# Substitutions in a minibinder against a Listeria booriae protein

The target is a leucine-rich repeat domain-containing protein from Listeria booriae.

Target sequence: MSKKRTWIQKASYGMCLGTLLFSPAESWLEDQHPIEAVTQAEIELSFQERFPDPHLAHAVYLELYPEKTLFPERVNLEAPVSAEQLATITTLADTPERPITDLTGIQQLSHLKNLHAEGNEGGRIQQLAPLASMKNLEHLTLRNEFIQDLAPLAKLTQLQSLDLSMNQITSVQALQGLTQLQTLRLTREPSDRFSAIRGATSCTGKG

Starting binder: MKRLISPIYLPDGSPDAIIITIDGDKGTLRFASDKKSKPLDLATILKLDVPAIDPETGEYEDEEFVRKKQ

In silico complex, binder last:
């Protein structure tokens, strides 16, 4: 059964006889040569191996392959990805459907300038340690996460905009050295609590 | 000099506040519970978004604070 007309046609087309005496199929040799290239690419770590949080891996995948945004269930996180590809990423954001919870591996985005993450009941980021080496960050949004410790941000001297609204921060000491910081958003409780207080001029008398 | 207060809650649910002081072109920000740290100098901050109350007037400053008005 010759169900492979295209393959046979290609085999007969490309026959400089000396070249193909080593293989019965030129397309098989093409596969072997691409296989060697694929084999070298398969030595590269996968998205999932580089980013243990699948929501982070998914966000990185969609940044490199934005056409897959329409088919988010079809992304292949086991596909290899090179450090060179990751170095092209300057902006990363999560979605409400896939909130990032673990930033482990994010430092591999060596040219990342803009990070936007917003937590929800599906998950929240608590640990910022992976950001500590990301000296190129300029704009950082980490809204509604369980962040308390800002120490990892202390050396990110390129930061210009920092939104840490709806977190659990108790000190801004880590921000003292951020001399380029121009926009700062802190603590914004769901407005219902403070809206209820707003109309009372003598709220100090309420114990 | 002007002092603004933003009520907040610590992770354990206990009350705290962000205290903002403004004196002309100078400003600082600190958490009321963090008495040991130096207040954050706001000299470079052009846009500060912290909903706060002026305790002298009781007015709610729900707008972002802009450090510079020429």
């Amino acid at each position: 059964m010759s169900k492979k007309r295209t393959w046979i046609q290609k085999a007969s087309y490309g026959m400089c006889l000396g070249t193909l005496l080593f293989s019965p199929a030129e397309s098989w040799l093409e596969d072997q040569h691409p296989i060697e290239a694929v084999t070298q690419a398969e030595i590269e770590l996968s998205f999932q191996e580089r980013f243990p949080d699948p929501h982070l891996a998914h966000a990185v995948y969609l940044e490199l392959y934005p056409e897959k945004t329409l088919f988010p269930e079809r992304v292949n996180l086991e596909a290899p990805v090179s450090a060179e590809q990751l170095a092209t990423i300057t902006t990363l954001a999560d979605t409400p459907e896939r909130p990032i919870t673990d930033l482990t591996g994010i430092q591999q985005l060596s040219h990342l300038k803009n990070l936007h993450a917003e937590g929800n009941e599906g998950g929240r980021i608590q640990q910022l340690a992976p950001l500590a080496s990301m000296k190129n960050l300029e704009h950082l949004t980490l809204r509604n996460e369980f962040i308390q410790d800002l120490a990892p941000l202390a050396k990110l001297t390129q930061l210009q905009s920092l939104d840490l609204s709806m977190n659990q921060i108790t000190s801004v000491q880590a921000l003292q050295g951020l001399t380029q910081l121009q926009t700062l958003r802190l603590t914004r409780e769901p407005s219902d609590r403070f809206s209820a207080i707003r109309g009372a001029t003598s709220c100090t008398g309420k114990g | 000099m002007k002092r603004l207060i933003s009520p907040i809650y610590l992770p354990d649910g206990s009350p705290d506040a962000i205290i903002i002081t403004i004196d002309g072109d100078k400003g600082t920000l600190r958490f009321a519970s963090d008495k040991k740290s130096k207040p954050l100098d706001l000299a470079t901050i052009l846009k500060l978004d912290v909903p706060a109350i002026d305790p002298e007037t009781g007015e709610y400053e729900d707008e972002e604070f802009v450090r510079k008005k020429q």

Every structure and binding outcome here is predicted rather than measured.

## R3Q/D49Q

Q: What does R3Q/D49Q do to the starting binder?

A: Computed binding goes up, making this the best design so far. Binder position 49 keeps its strand's backbone hydrogen bonds to target L184 and L186, while its salt bridge to target R185 becomes a hydrogen bond. Binder P51 and D62 gain contacts with target R188 and T187, respectively. Position 3 stays off the interface, but neither substitution is tested alone.

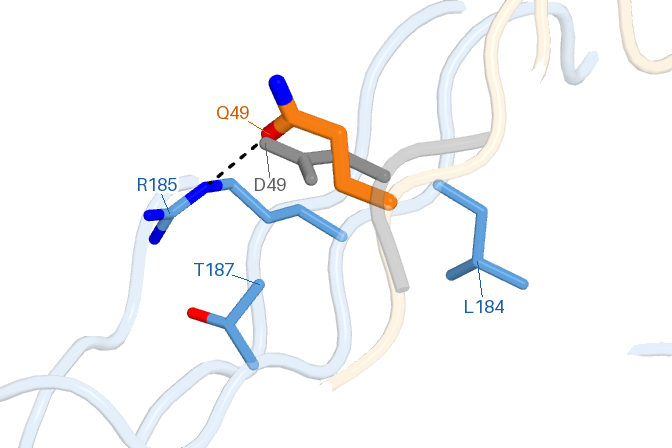
D49Q near target L184, R185 and T187, with the old side chain gray, the new one orange and target residues blue. Dashes in these pictures mark polar contacts in a single prediction; only those that persist from model to model count as bonds in the text.

## A43S

Q: Does the binder's loop substitution A43S matter?

A: It is predicted to boost binding and is carried forward. Neither alanine nor serine holds a lasting target contact. Binder Y9 gains a backbone hydrogen bond to target R188, but the contacts offer no direct explanation.

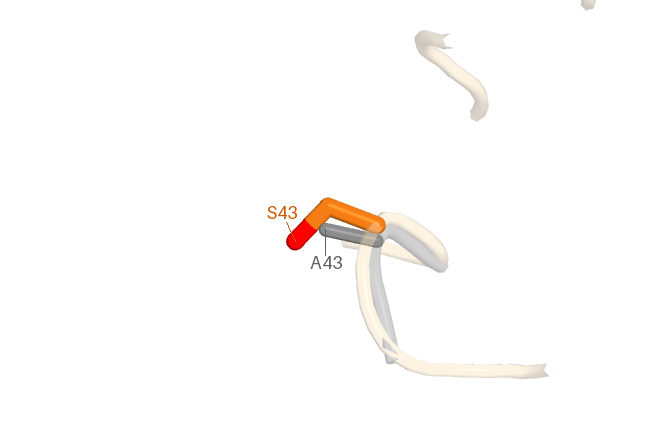
A43S, with no target residue close enough to be drawn.

## I45V/P51A/D62F

Q: How does the binder fare with I45V/P51A/D62F?

A: Computed binding goes down sharply. The binder moves, and the smaller V45 and A51 only graze the target where isoleucine met L181 and Q182 and proline met L186 through R188. Binder F62 cannot keep aspartate's salt bridge to target R185. Any of these losses could contribute.

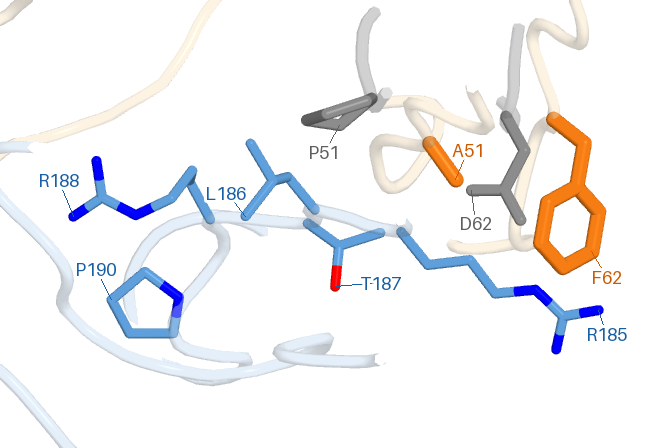
D62F and P51A beside target R185, L186, T187, R188 and P190.

## Y9Q

Q: What follows from Y9Q in the binder's first strand?

A: Computed binding is essentially unchanged, and Y9 stays. Glutamine loses the backbone hydrogen bond to target R188, which suggests that this bond is dispensable.

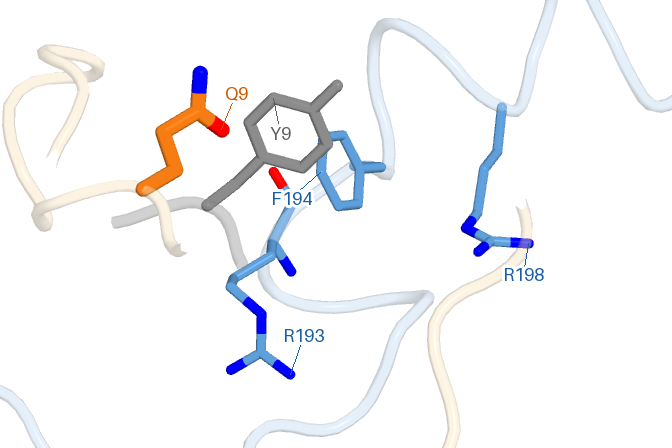
Y9Q with target R193, F194 and R198.

## F31T/I45V

Q: What happens with F31T/I45V?

A: The pair is predicted to diminish binding greatly. Binder F31 lay across target I169 through V172. Threonine hydrogen-bonds to S171 and V172 but abandons I169 and T170, and the binder repositions. Binder V45 still meets target L181 and Q182, so losing the ring's broad coverage is a plausible, unisolated cause.

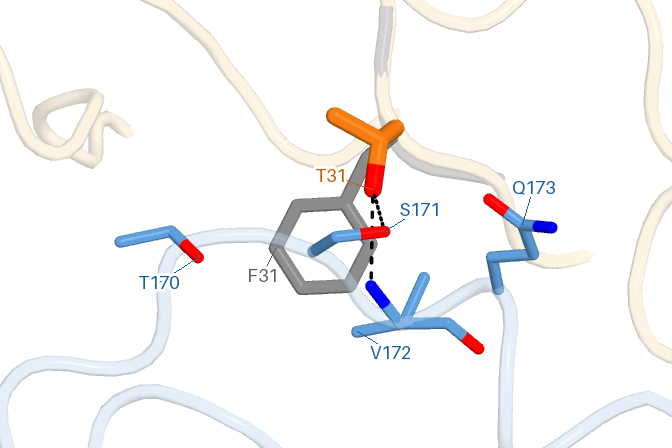
F31T beside target T170, S171, V172 and Q173.

## Y9I/L40D

Q: How does Y9I/L40D compare with the best design so far?

A: Computed binding falls steeply, and no reliable complex emerges. Binder L40 nestled against target V172, L175 and Q176, a largely nonpolar patch where a charge would be costly to bury. Since position 9 tolerated glutamine, L40D is the likelier cause.

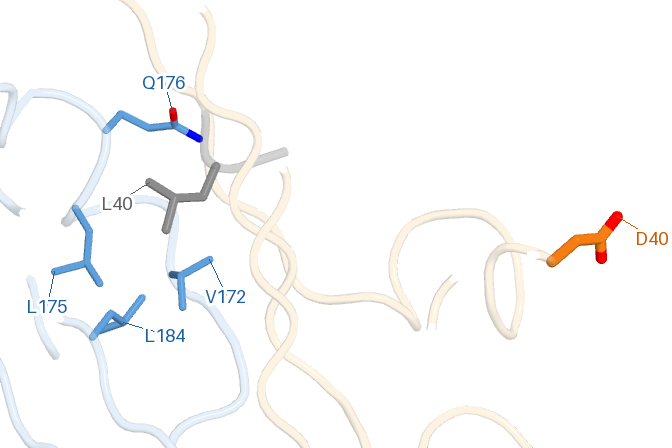
L40D laid onto the earlier pose, near target V172, L175, Q176 and L184.

## Y9E/P11S/D34Q

Q: What is the effect of Y9E/P11S/D34Q?

A: Computed binding goes down. In an altered pose, binder E9 only brushes target R188, S11 still meets target Q168, and Q34 touches target S171 without aspartate's hydrogen bond. Losing that bond or proline's rigidity may matter, but the effects cannot be separated.

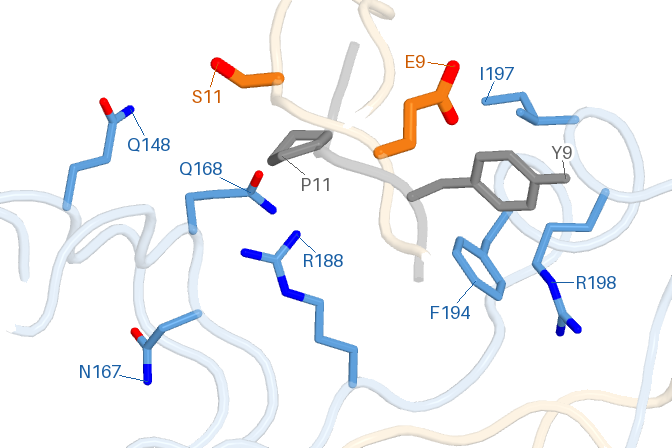
P11S and Y9E with target residues including Q168 and R188.

## F31Q/S33Q/L48F

Q: Where does F31Q/S33Q/L48F take the design?

A: It brings a large drop in computed binding. Binder Q31 hydrogen-bonds to target T170, S171 and V172 but leaves I169, and the binder resettles. Position 33 loses a marginal contact, while F48 rests against target L184 as leucine did. As with threonine, polar bonds at 31 seem a poor exchange for the ring, though other substitutions again accompany the change.

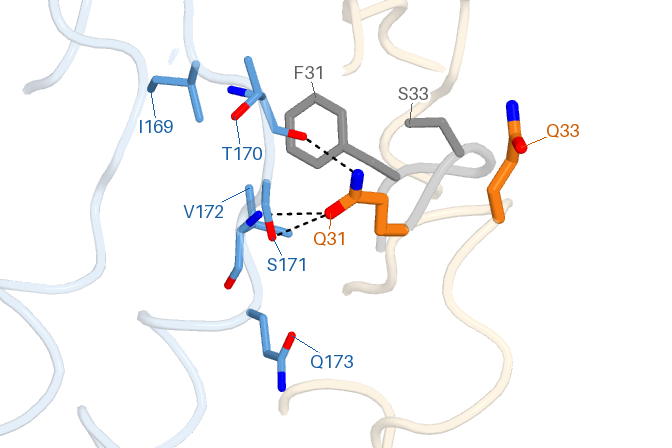
F31Q and S33Q beside target I169 through Q173.

## I45P/Y60F

Q: What comes of I45P/Y60F?

A: Computed binding goes down heavily, leaving the binder's placement uncertain. Binder I45 had contacted target L181 and Q182, and Y60 target R188. Proline may distort the loop leading into the paired strand, while phenylalanine lacks tyrosine's hydroxyl. Either could be responsible.

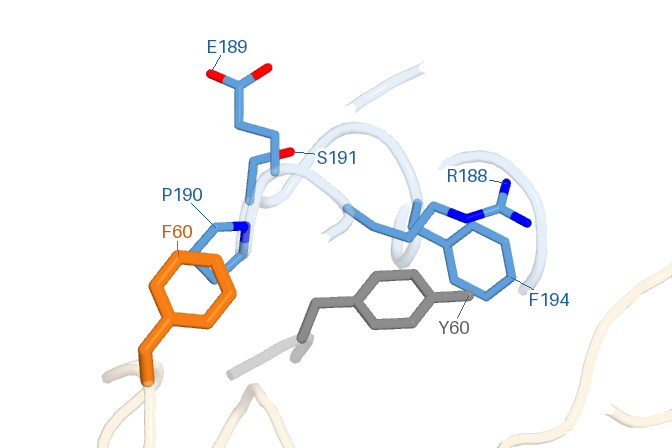
Y60F laid onto the earlier pose, near target R188, E189, P190, S191 and F194.

## P51E

Q: How does P51E, in the binder's fourth strand, play out?

A: By itself, it is predicted to diminish binding greatly. Proline fitted against target L186, T187 and R188, whereas glutamate keeps only T187. Binder D62 also loses its contacts with target R185 and T187. Despite the nearby arginines, this site appears to favor proline's compact ring over a negative charge.

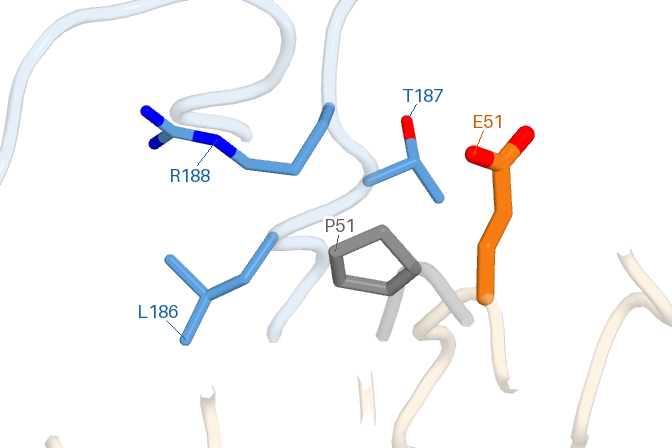
P51E beside target L186, T187 and R188.

## L10A/L29M/R30Q

Q: What does L10A/L29M/R30Q change?

A: Computed binding goes up, and all three substitutions join the best design so far. Binder A10 gives up target T170, M29 keeps target L186 but releases V172, and position 30 remains off the interface. The binder adjusts its position, perhaps helped by flexible methionine, but these contacts do not explain the gain.

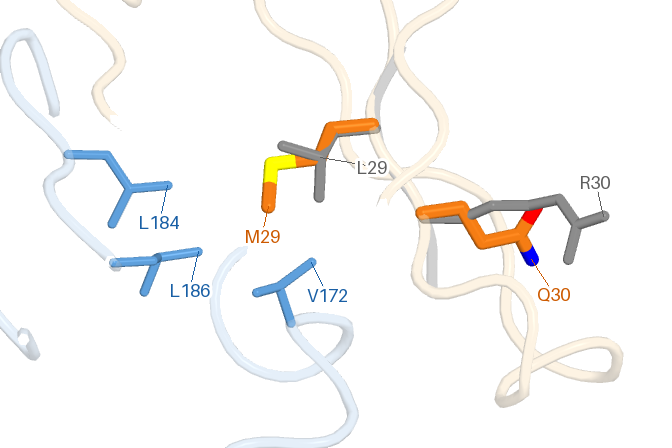
L29M and R30Q with target V172, L184 and L186.

## I45V/Y60V/E61Y

Q: How does I45V/Y60V/E61Y fare on this background?

A: Computed binding drops markedly. Binder Y60 lay against target R188 and hydrogen-bonded to it; valine does neither. Binder V45 only skims target L181, Q182 and L184, and position 61 loses a faint contact with target R198. As the binder shifts, its P51 also leaves target L186 and R188, suggesting a loosened grip around that arginine.

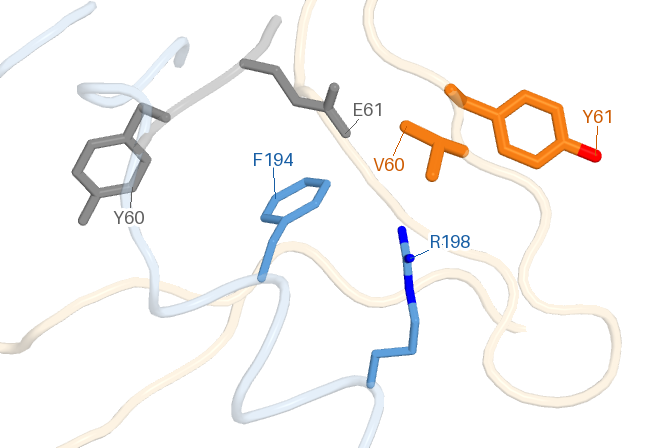
Y60V and E61Y near target F194 and R198.

## P39L/K47M/V66R

Q: What results from P39L/K47M/V66R?

A: The set is predicted to diminish binding severely, with no dependable arrangement of the chains. Binder P39 had a backbone hydrogen bond to target Q176. Binder K47 paired with target Q182 and L184 and leaned on T183, while V66 had no persistent contact. Backbone bonds can survive side-chain changes, so the cause is unclear.

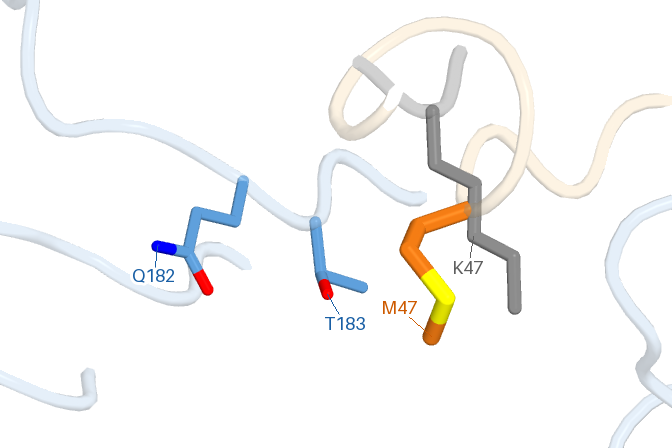
K47M beside target Q182 and T183.

## D34Y/L46H

Q: What do the loop substitutions D34Y/L46H do?

A: Computed binding goes down a long way. Binder Y34 still touches target S171 but loses the hydrogen bond. Binder H46 retains leucine's contacts with target Q182 and adds a bond to its backbone. Short, hydrogen-bonding aspartate may suit S171 best, consistent with the D34Q candidate, though neither isolates it.

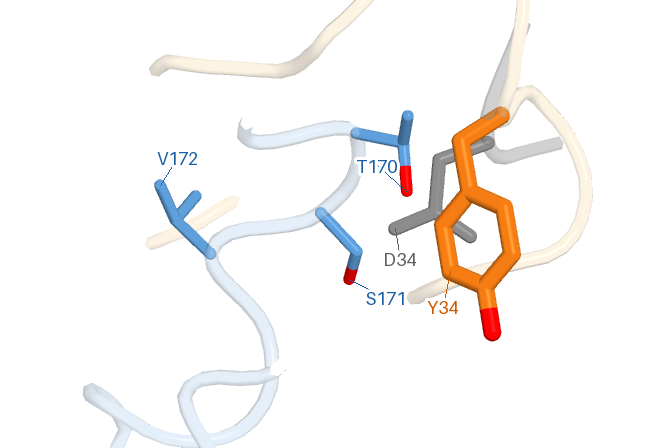
D34Y beside target T170, S171 and V172.

## P39L/D62N

Q: What is the outcome of P39L/D62N?

A: The pair is predicted to diminish binding. Binder L39 preserves the backbone bond to target Q176. Binder N62 trades the salt bridge to target R185 for hydrogen bonds to P190, R193 and S195. The binder moves and its P51 leaves target L186, so the new bonds may come at the expense of the original fit.

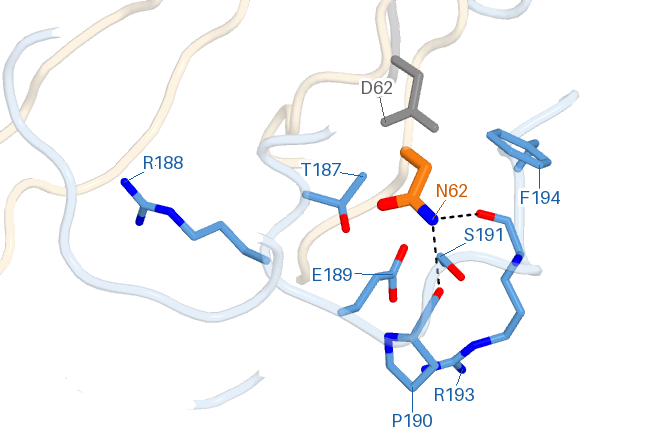
D62N among target residues including T187, P190, R193 and F194.

## D62Y

Q: What about D62Y on its own?

A: Computed binding holds about level, and D62 is retained. Tyrosine keeps the contact with target T187 in a shifted pose but loses the salt bridge to R185. That loss alone therefore seems insufficient to explain the D62F and D62N candidates.

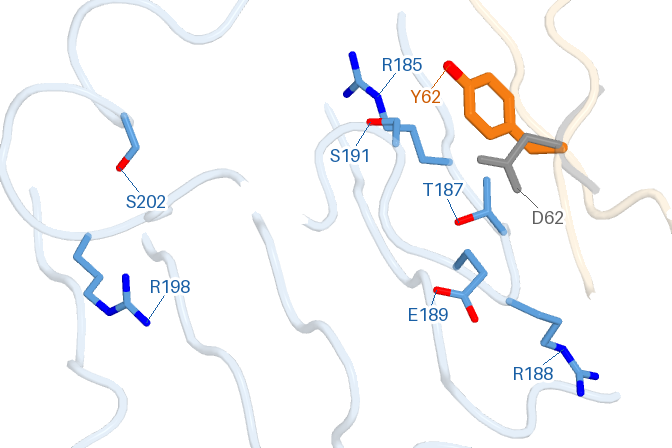
D62Y with target residues including R185, T187 and R188.

## P11H

Q: How does the binder's loop respond to P11H?

A: Computed binding goes down. Proline contacted target Q168 and T170; histidine hydrogen-bonds to Q168 but leaves T170. Proline's shape or rigidity probably counts for more than the added bond, which also fits the P11S candidate.

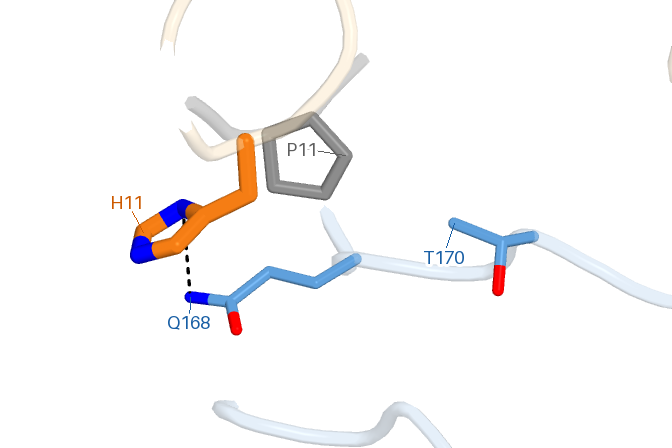
P11H beside target Q168 and T170.

## L46S/E63D/F65Y

Q: What does L46S/E63D/F65Y bring?

A: It is predicted to diminish binding. Binder S46 hydrogen-bonds to the backbone of target Q182 but loses leucine's side-chain packing. With the binder displaced, Y65 lacks phenylalanine's contacts with target G205 and K206, and position 63 stays off the interface. Reduced nonpolar contact is a possible explanation.

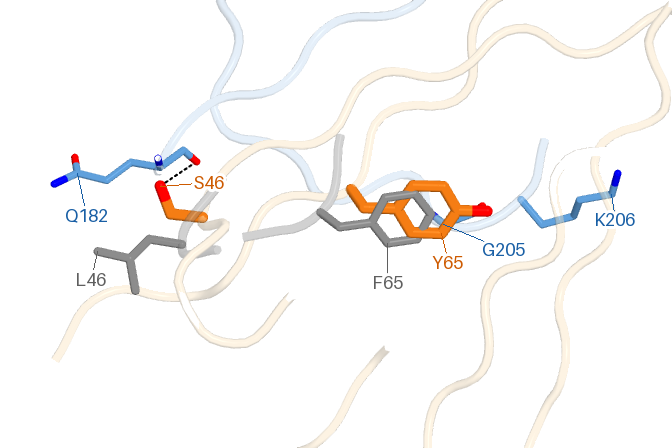
L46S and F65Y with target Q182, G205 and K206.

## What this target wants

The best design overall carries R3Q/L10A/L29M/R30Q/A43S/D49Q. Its computed binding is far above that of the starting binder, and its interface is confidently predicted.

Final binder: MKQLISPIYAPDGSPDAIIITIDGDKGTMQFASDKKSKPLDLSTILKLQVPAIDPETGEYEDEEFVRKKQ

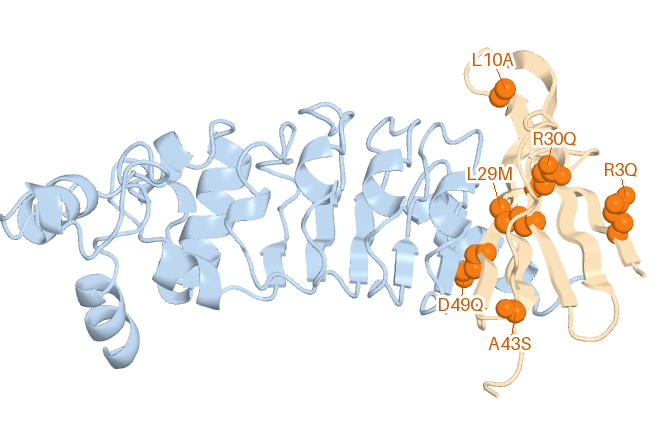
The final complex, with the target pale blue, the binder pale orange and side chains that differ from the start as orange spheres.

The predictions favor a binder whose residues 46 through 49 pair backbone to backbone with target Q182, L184 and L186, with Q49 hydrogen-bonding to R185. Around this they favor nonpolar side chains: binder F31 over target I169 through S171, L40 against V172 and L175, I45 and L46 near L181 and Q182, M29 at L186, and F65 at G205 and K206.

The clearest single-position evidence supports binder P51 against target L186 through R188 and P11 against Q168 and T170. Binder D34 at target S171 and Y60 at target R188 also look worth keeping, though that evidence comes from combined substitutions. Binder positions 9 and 62 allow some variation.

The predictions disfavor charge at binder positions 40 and 51, polar replacements for F31, and candidates that replace I45. Trading close packing for extra hydrogen bonds repeatedly accompanies weaker computed binding.